User: My target is a bacterial orphan protein, possibly just one domain of it, and my binder is a nanobody. Where do they meet?

Target: MKKLSKVQIKQQAAVMSAVEALEQKAFAELPDVEQCWFSMEHNAFPGSLLVRVQFNNQQAVDEANAQLTLWQKRLSALLLKKGILIKNMRNHLVFTQLGPDD

Starting nanobody: EVQLLESGGGEVQPGGSLRLSCAASGFTISSRKMSWYRQAPGKQREWVSTIFTSGGTVYAESVKGRFTISRDNAKNTLYLQMSSLRAEDTAVYYCAASSPVRVGDGIVMYYAYRYWGQGTLVTVKP

A model of the two together, with the target as the first chain:
Amino acid sequence: MKKLSKVQIKQQAAVMSAVEALEQKAFAELPDVEQCWFSMEHNAFPGSLLVRVQFNNQQAVDEANAQLTLWQKRLSALLLKKGILIKNMRNHLVFTQLGPDD
Amino acid sequence: EVQLLESGGGEVQPGGSLRLSCAASGFTISSRKMSWYRQAPGKQREWVSTIFTSGGTVYAESVKGRFTISRDNAKNTLYLQMSSLRAEDTAVYYCAASSPVRVGDGIVMYYAYRYWGQGTLVTVKP
């Protein structure tokens, strides 16, 4: 099992902070949010980062997708505050019913 | 050795109050996103409330204004203060803590509720 470098630990913490901020906004503004979670590969960062807003039902997912571009811009700004630049957010945020164990 | 232990459940009359506790060991409670969930007999597990590492809180609509999530970092303990209890609040209540998850040598991270307590039963009598 590879140990994380100090840079990688800071990157993970920065992503965690940005995702938690996104999650608070999602709870405030979108119906039926259960949580936000993410995956990343440290060897392919930031390109491998995928953030997920998880909903309790498919109708909520479908309704939220009408605002996907807005939420991509919000996530981009939150990441940038933490020093993480992603120019094209197209593959970095999804709305889903799937949890991290599905 | 992460462990979570809920307590404080019991029987209460409608309109009553209870405070649930979740004692954490093996990690510092303020370093993790923490949540309360509940499960009534014959129903799916339902999210109740979350406290973030920043201290920010969010609540399910069904409990908003009646329940308060909090933590005491000195005691390493998460709380759920429940008031104005109703029959539909009857459930086993679980606390949960987030953790990074690594998968194989690909170094894939997830932010999942990996650790769960055993639960504490809250019964609101009719």

Expert: The site spans a helical face of the target, including Met16, Glu20, Glu23, Gln24 and Phe27, and a strand running from Glu34 to Met40, with nearby loops. The binder's CDR2 lies against the helix, Lys33 in its CDR1 pairs with target Glu23, and its CDR3 follows the strand. Numbering is sequential along each chain and follows no antibody scheme. All structures and changes in binding here come from computation, not measurement.

User: The starting nanobody is the working design for the first step. Weaker or stronger: the binder with Y111W?

Expert: Neither; predicted binding is about the same, so Tyr111 stays. This CDR3 tyrosine rests against target Met16, Trp37 and Phe38. Tryptophan keeps Met16 and trades the two aromatic partners for Val19. The pose shifts, and the contacts gained and lost elsewhere may roughly cancel.

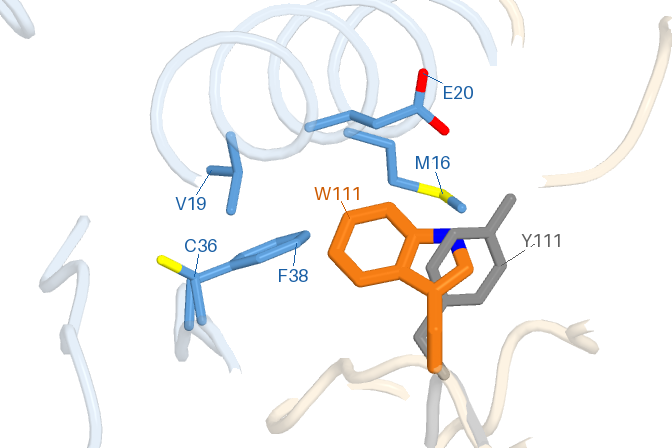
Y111W near target Met16, Val19 and Phe38, with the old binder laid onto the new pose, the old side chain gray, the new one orange and target residues blue. Dashes in these pictures mark polar contacts in a single prediction; the text follows the consensus of the predictions, so the two can differ.

User: Describe how the K33H/V108L/Y113E variant binds compared with the working design.

Expert: It is predicted to bind far more weakly. In the working design, Lys33 forms a salt bridge with target Glu23, while in CDR3 Val108 leans on target Glu41 and Tyr113 grazes target Gln35. The variant cannot be placed reliably, so its contacts are unknown and no single substitution takes the blame.

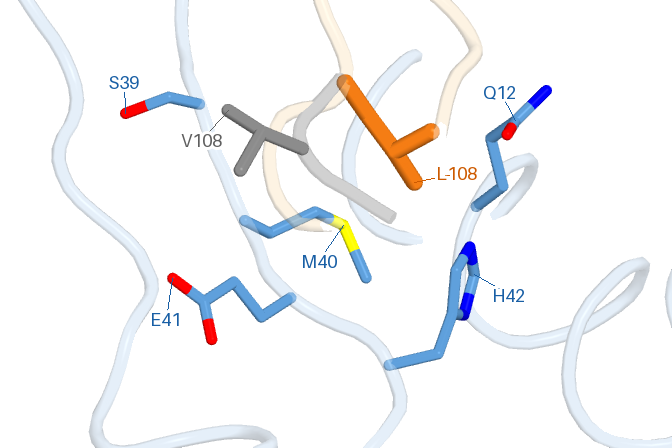
V108L beside target Ser39, Met40, Glu41 and His42.

User: Compare K33D/Y113E with the working design: which binds more tightly?

Expert: The working design, by a wide predicted margin. No dependable pose emerges for the variant. Aspartate puts a negative charge where binder Lys33 pairs with target Glu23, so repulsion is plausible, though the glutamate introduced near target Gln35 may contribute.

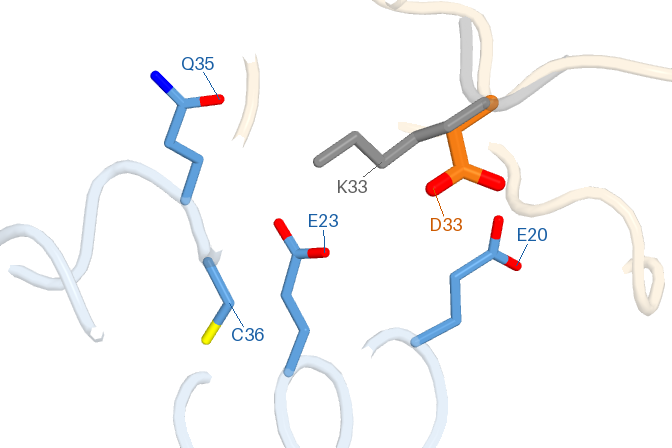
K33D laid onto the earlier design's pose, near target Glu20, Glu23 and Cys36.

User: I'm thinking about F52W/Y111R. Worth it?

Expert: Probably not; binding is predicted to fall sharply. In CDR2, tryptophan keeps the contacts of Phe52 with target Glu20, Glu23, Gln24 and Phe27, and adds a hydrogen bond to Glu23. Binder Arg111, however, leaves target Met16, Trp37 and Phe38 for Pro100 and a salt bridge with Asp101. Vacating that hydrophobic patch may cost more than the new bonds repay, but the two substitutions are not separated.

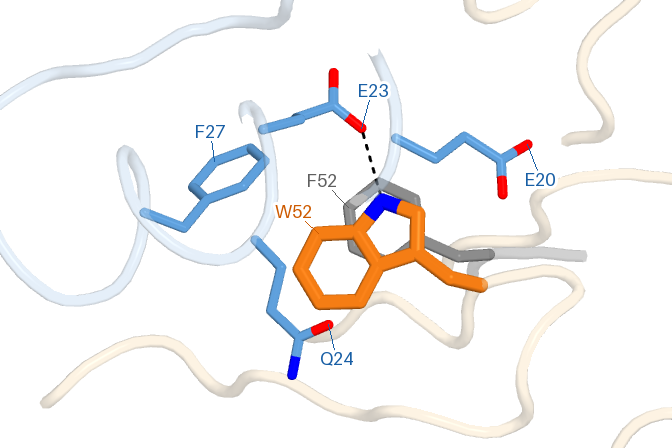
F52W among target Glu20, Glu23, Gln24 and Phe27.

User: With F52T/T53R/R102P, does the binder become less sticky toward the target?

Expert: Yes, it is expected to be less sticky. The small Thr52 only brushes the helix that phenylalanine covers. Arg53 swaps threonine's hydrogen bonds and packing with target Glu20 for a salt bridge to it. In CDR3, Pro102 gives up arginine's hold on target Met1, Lys2 and Leu4. The pose shifts, and new framework contacts apparently fail to compensate.

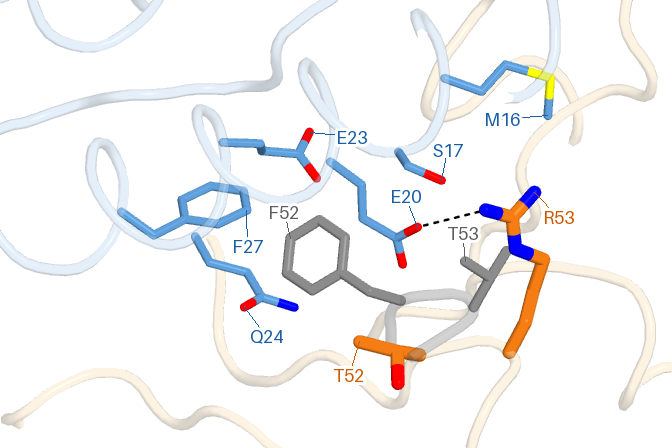
F52T/T53R facing target Glu20, Glu23, Gln24 and Phe27.

User: Weaker or stronger with K33S/M109G/Y111F?

Expert: Much weaker in the prediction, with no trustworthy pose. Serine cannot supply lysine's salt bridge, and phenylalanine lacks the hydroxyl of binder Tyr111. Binder Met109 pairs its backbone with target Ser39 and Met40, an arrangement that flexible glycine might loosen. Their separate effects are unknown.

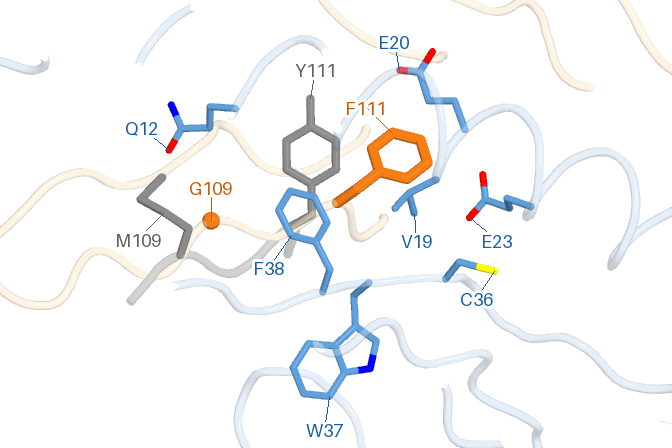
M109G/Y111F with target Gln12, Glu23, Trp37 and Phe38.

User: How does K33N/F52N/Y111V bind relative to the working design?

Expert: Far more weakly, as modelled. It removes the charge facing target Glu23 along with two aromatic rings, one lying on the helix and one reaching target Met16, Trp37 and Phe38. Its placement is too uncertain to say what the smaller replacements touch.

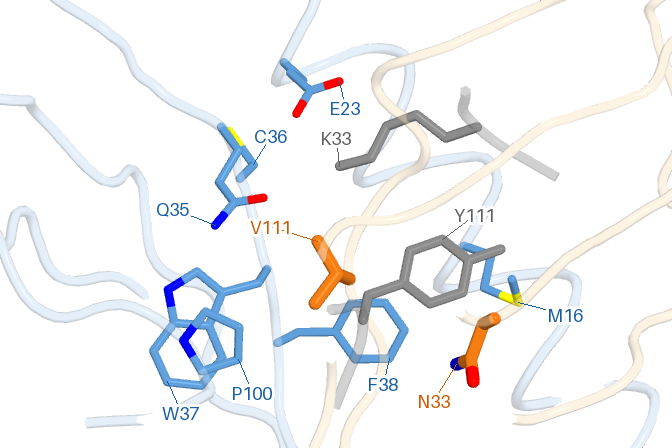
K33N/Y111V near target Met16, Glu23, Trp37 and Phe38.

User: Which binds more tightly, K33L alone or the working design?

Expert: The working design is predicted to, by a lot. Leucine offers a hydrocarbon side chain without the positive charge that pairs with target Glu23, and the variant finds no convincing pose. This step isolates binder position 33 and suggests that the salt bridge anchors the interface.

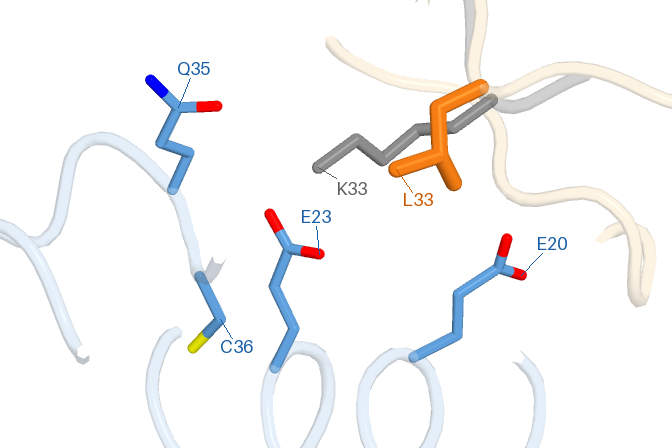
K33L laid onto the earlier design's pose, beside target Glu20, Glu23 and Gln35.

User: Is V58F/Y110F worth making?

Expert: Probably, yes. A gain in binding is predicted, and this becomes the working design. In CDR2, Val58 touches target Phe27, whereas the larger Phe58 also reaches Gln24 and Ala28 on that helix. In CDR3, Phe110 keeps tyrosine's contacts with target Trp37 and Ser39 but loses Pro100. Framework Tyr37 also gains a hydrogen bond to target Glu34. Broader coverage of the helix may help, although neither substitution is tested alone.

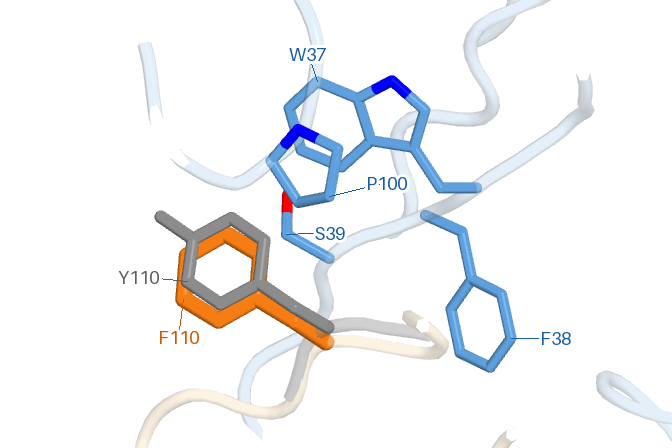
Y110F beside target Trp37, Phe38, Ser39 and Pro100.

User: Does M109I make the binder less sticky?

Expert: Yes, computed binding drops. Binder Met109 shares a backbone hydrogen bond with target Met40, while isoleucine loses it and sits against target Trp37. A side chain that branches so near the backbone may disturb the pairing of loop and strand.

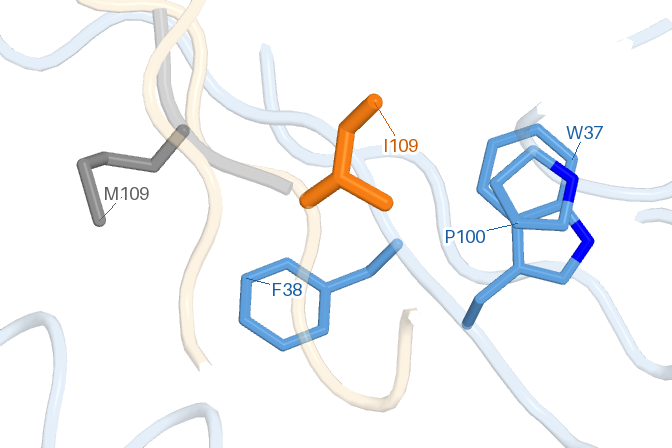
M109I near target Trp37, Phe38 and Pro100, with the old binder laid onto the new pose.

User: Is the binder weaker or stronger with K33R/S54R/Y111V?

Expert: It is predicted to be far weaker, and its pose is unresolved. In the working design, Lys33 pairs with target Glu23, Ser54 in CDR2 hydrogen-bonds to target Gln24, and Tyr111 contacts target Met16 and Phe38. Keeping a positive charge at position 33 is not enough in this combination, though arginine there may not be the cause.

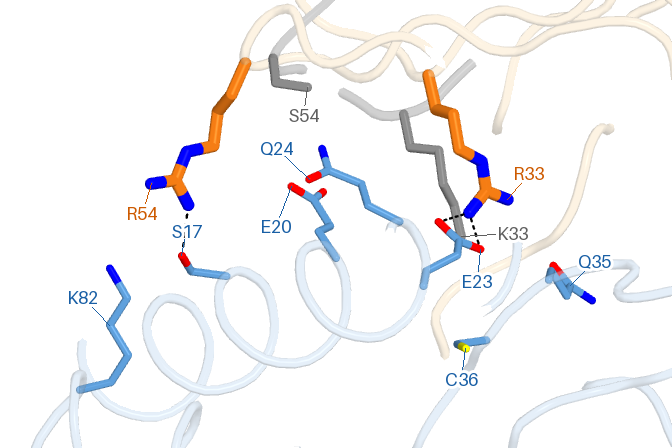
K33R/S54R with target Glu20, Glu23, Gln24 and Lys82.

User: Describe the binding of K33V/G106H/I107N next to the working design.

Expert: It is expected to be much weaker. Valine removes the salt bridge to target Glu23, which may be explanation enough. In CDR3, Gly106 skims target His42, while Ile107 touches target Glu41 and bonds to the backbone of His42. Without a credible pose, the effect of replacing them is unclear.

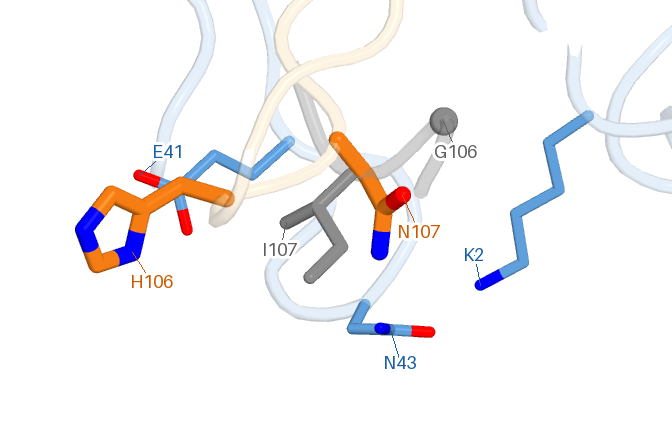
G106H/I107N near target Lys2, Glu41 and Asn43.

User: Between M109S and the working design, which binds more tightly?

Expert: Neither; they look equivalent in the prediction, so Met109 stays. Serine preserves the backbone bond to target Met40, hydrogen-bonds to Gln12 and touches His42. Taken with the isoleucine result, this suggests that backbone geometry matters more here than hydrophobic bulk.

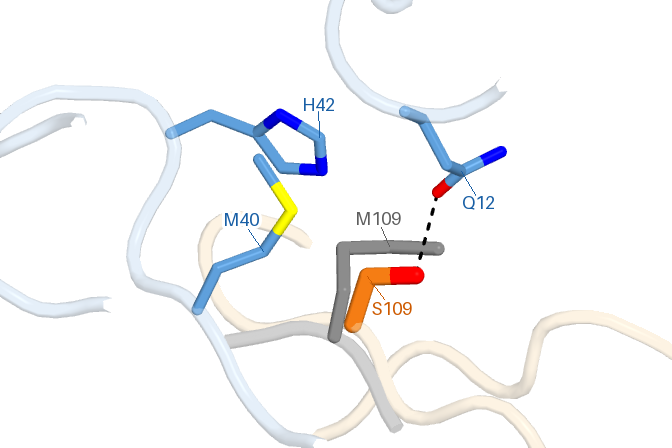
M109S among target Gln12, Met40 and His42.

User: What about Y111N? Worth it?

Expert: Probably, yes; predicted binding improves, and the working design takes it on. Asparagine still touches target Met16 and Phe38. In place of tyrosine's backbone bond to Phe38, it hydrogen-bonds to target Glu23 and the backbone of Cys36. Binder Phe110 gains contact with target Gln12 and Met40, while CDR2 loses contacts with target Glu20. A compact amide seems to suit the polar groups between helix and strand.

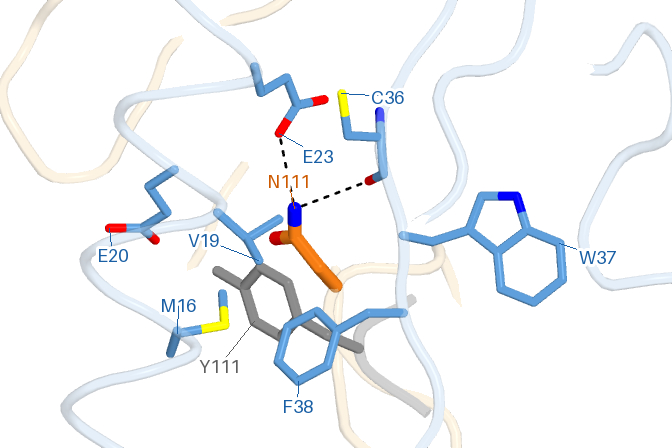
Y111N among target Met16, Glu23, Cys36 and Phe38.

User: With F52Y/V101I/Y113V, does the binder get less sticky?

Expert: No, it is predicted to get stickier, and all three substitutions carry forward. Tyr52 hydrogen-bonds to target Glu23 and lies against Glu20 and Gln24, giving up phenylalanine's contact with Phe27. In CDR3, Ile101 reaches target Pro100, where valine has no steady partner. Val113 keeps tyrosine's contact with target Gln35 and adds a hydrogen bond through its own backbone. Framework Gln44 also engages target Asn56. The credit belongs to the set.

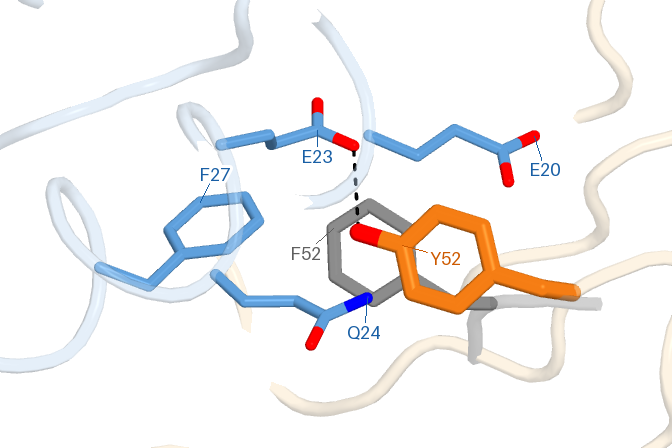
F52Y facing target Glu20, Glu23, Gln24 and Phe27.

User: Weaker or stronger: the binder with F110Q?

Expert: Weaker, by prediction. Binder Phe110 now nestles among target Gln12, Met16, Phe38, Met40 and His42. Glutamine keeps the backbone bond to Phe38 and adds a hydrogen bond to Gln12, but loses Met40 and His42. The ring probably fills this largely hydrophobic patch better.

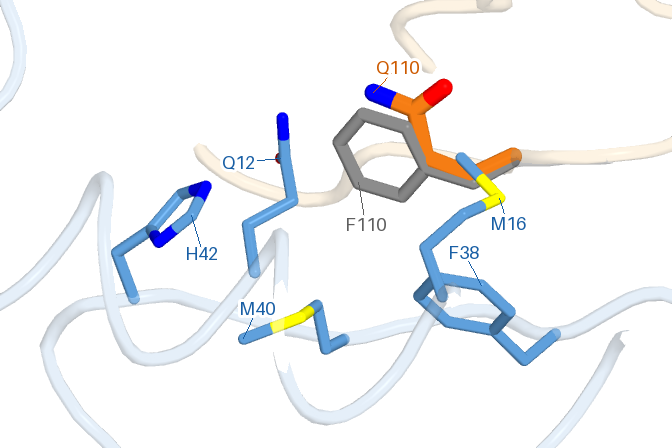
F110Q among target Gln12, Met16, Phe38, Met40 and His42.

User: How does Y52F/F58M/A112E bind compared with the working design?

Expert: Far more weakly, as computed, and with no reliable pose. It removes the hydroxyl of Tyr52, which bonds to target Glu23, and the ring of Phe58, which touches target Gln24. It also puts a charge where the small Ala112 in CDR3 fits against target Trp37 and Pro100. Since earlier working designs tolerate Phe52, the other substitutions are likelier culprits, but neither is isolated.

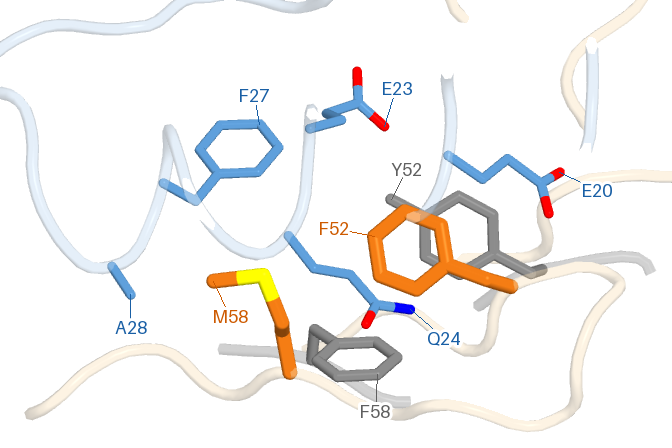
Y52F/F58M beside target Glu23, Gln24, Phe27 and Ala28.

User: Which design comes out best overall?

Expert: The one carrying F52Y/V58F/V101I/Y110F/Y111N/Y113V. It is predicted to bind far better than the start, and its interface is modelled with confidence.

Its sequence: EVQLLESGGGEVQPGGSLRLSCAASGFTISSRKMSWYRQAPGKQREWVSTIYTSGGTFYAESVKGRFTISRDNAKNTLYLQMSSLRAEDTAVYYCAASSPIRVGDGIVMFNAVRYWGQGTLVTVKP

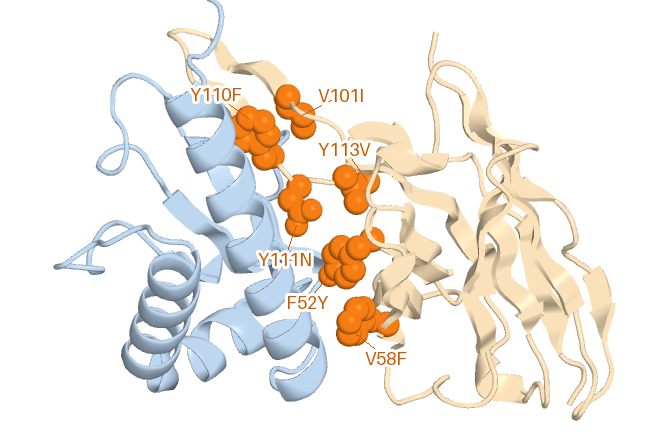
The final complex, with the target pale blue, the binder pale orange and side chains that differ from the start as orange spheres.

User: What does this target want from a binder?

Expert: Along the helix, the predictions favor lysine at binder position 33, opposite target Glu23, and aromatic side chains at 52 and 58, though the evidence for those rings comes from combined substitutions. Along the strand, they favor a CDR3 that pairs backbone to backbone, with a hydrophobic ring at 110 and a small amide at 111. The best design also sets nonpolar Ile101, Ala112 and Val113 against the target, while its framework meets target Phe27, Glu34 and Asn56.

The predictions argue against replacing binder Lys33, since every variant lacking it fares far worse. They also disfavor glutamine at 110 and isoleucine at 109, where methionine or serine serves. More tentatively, they discourage small residues at 52 and charges at 111 or 112.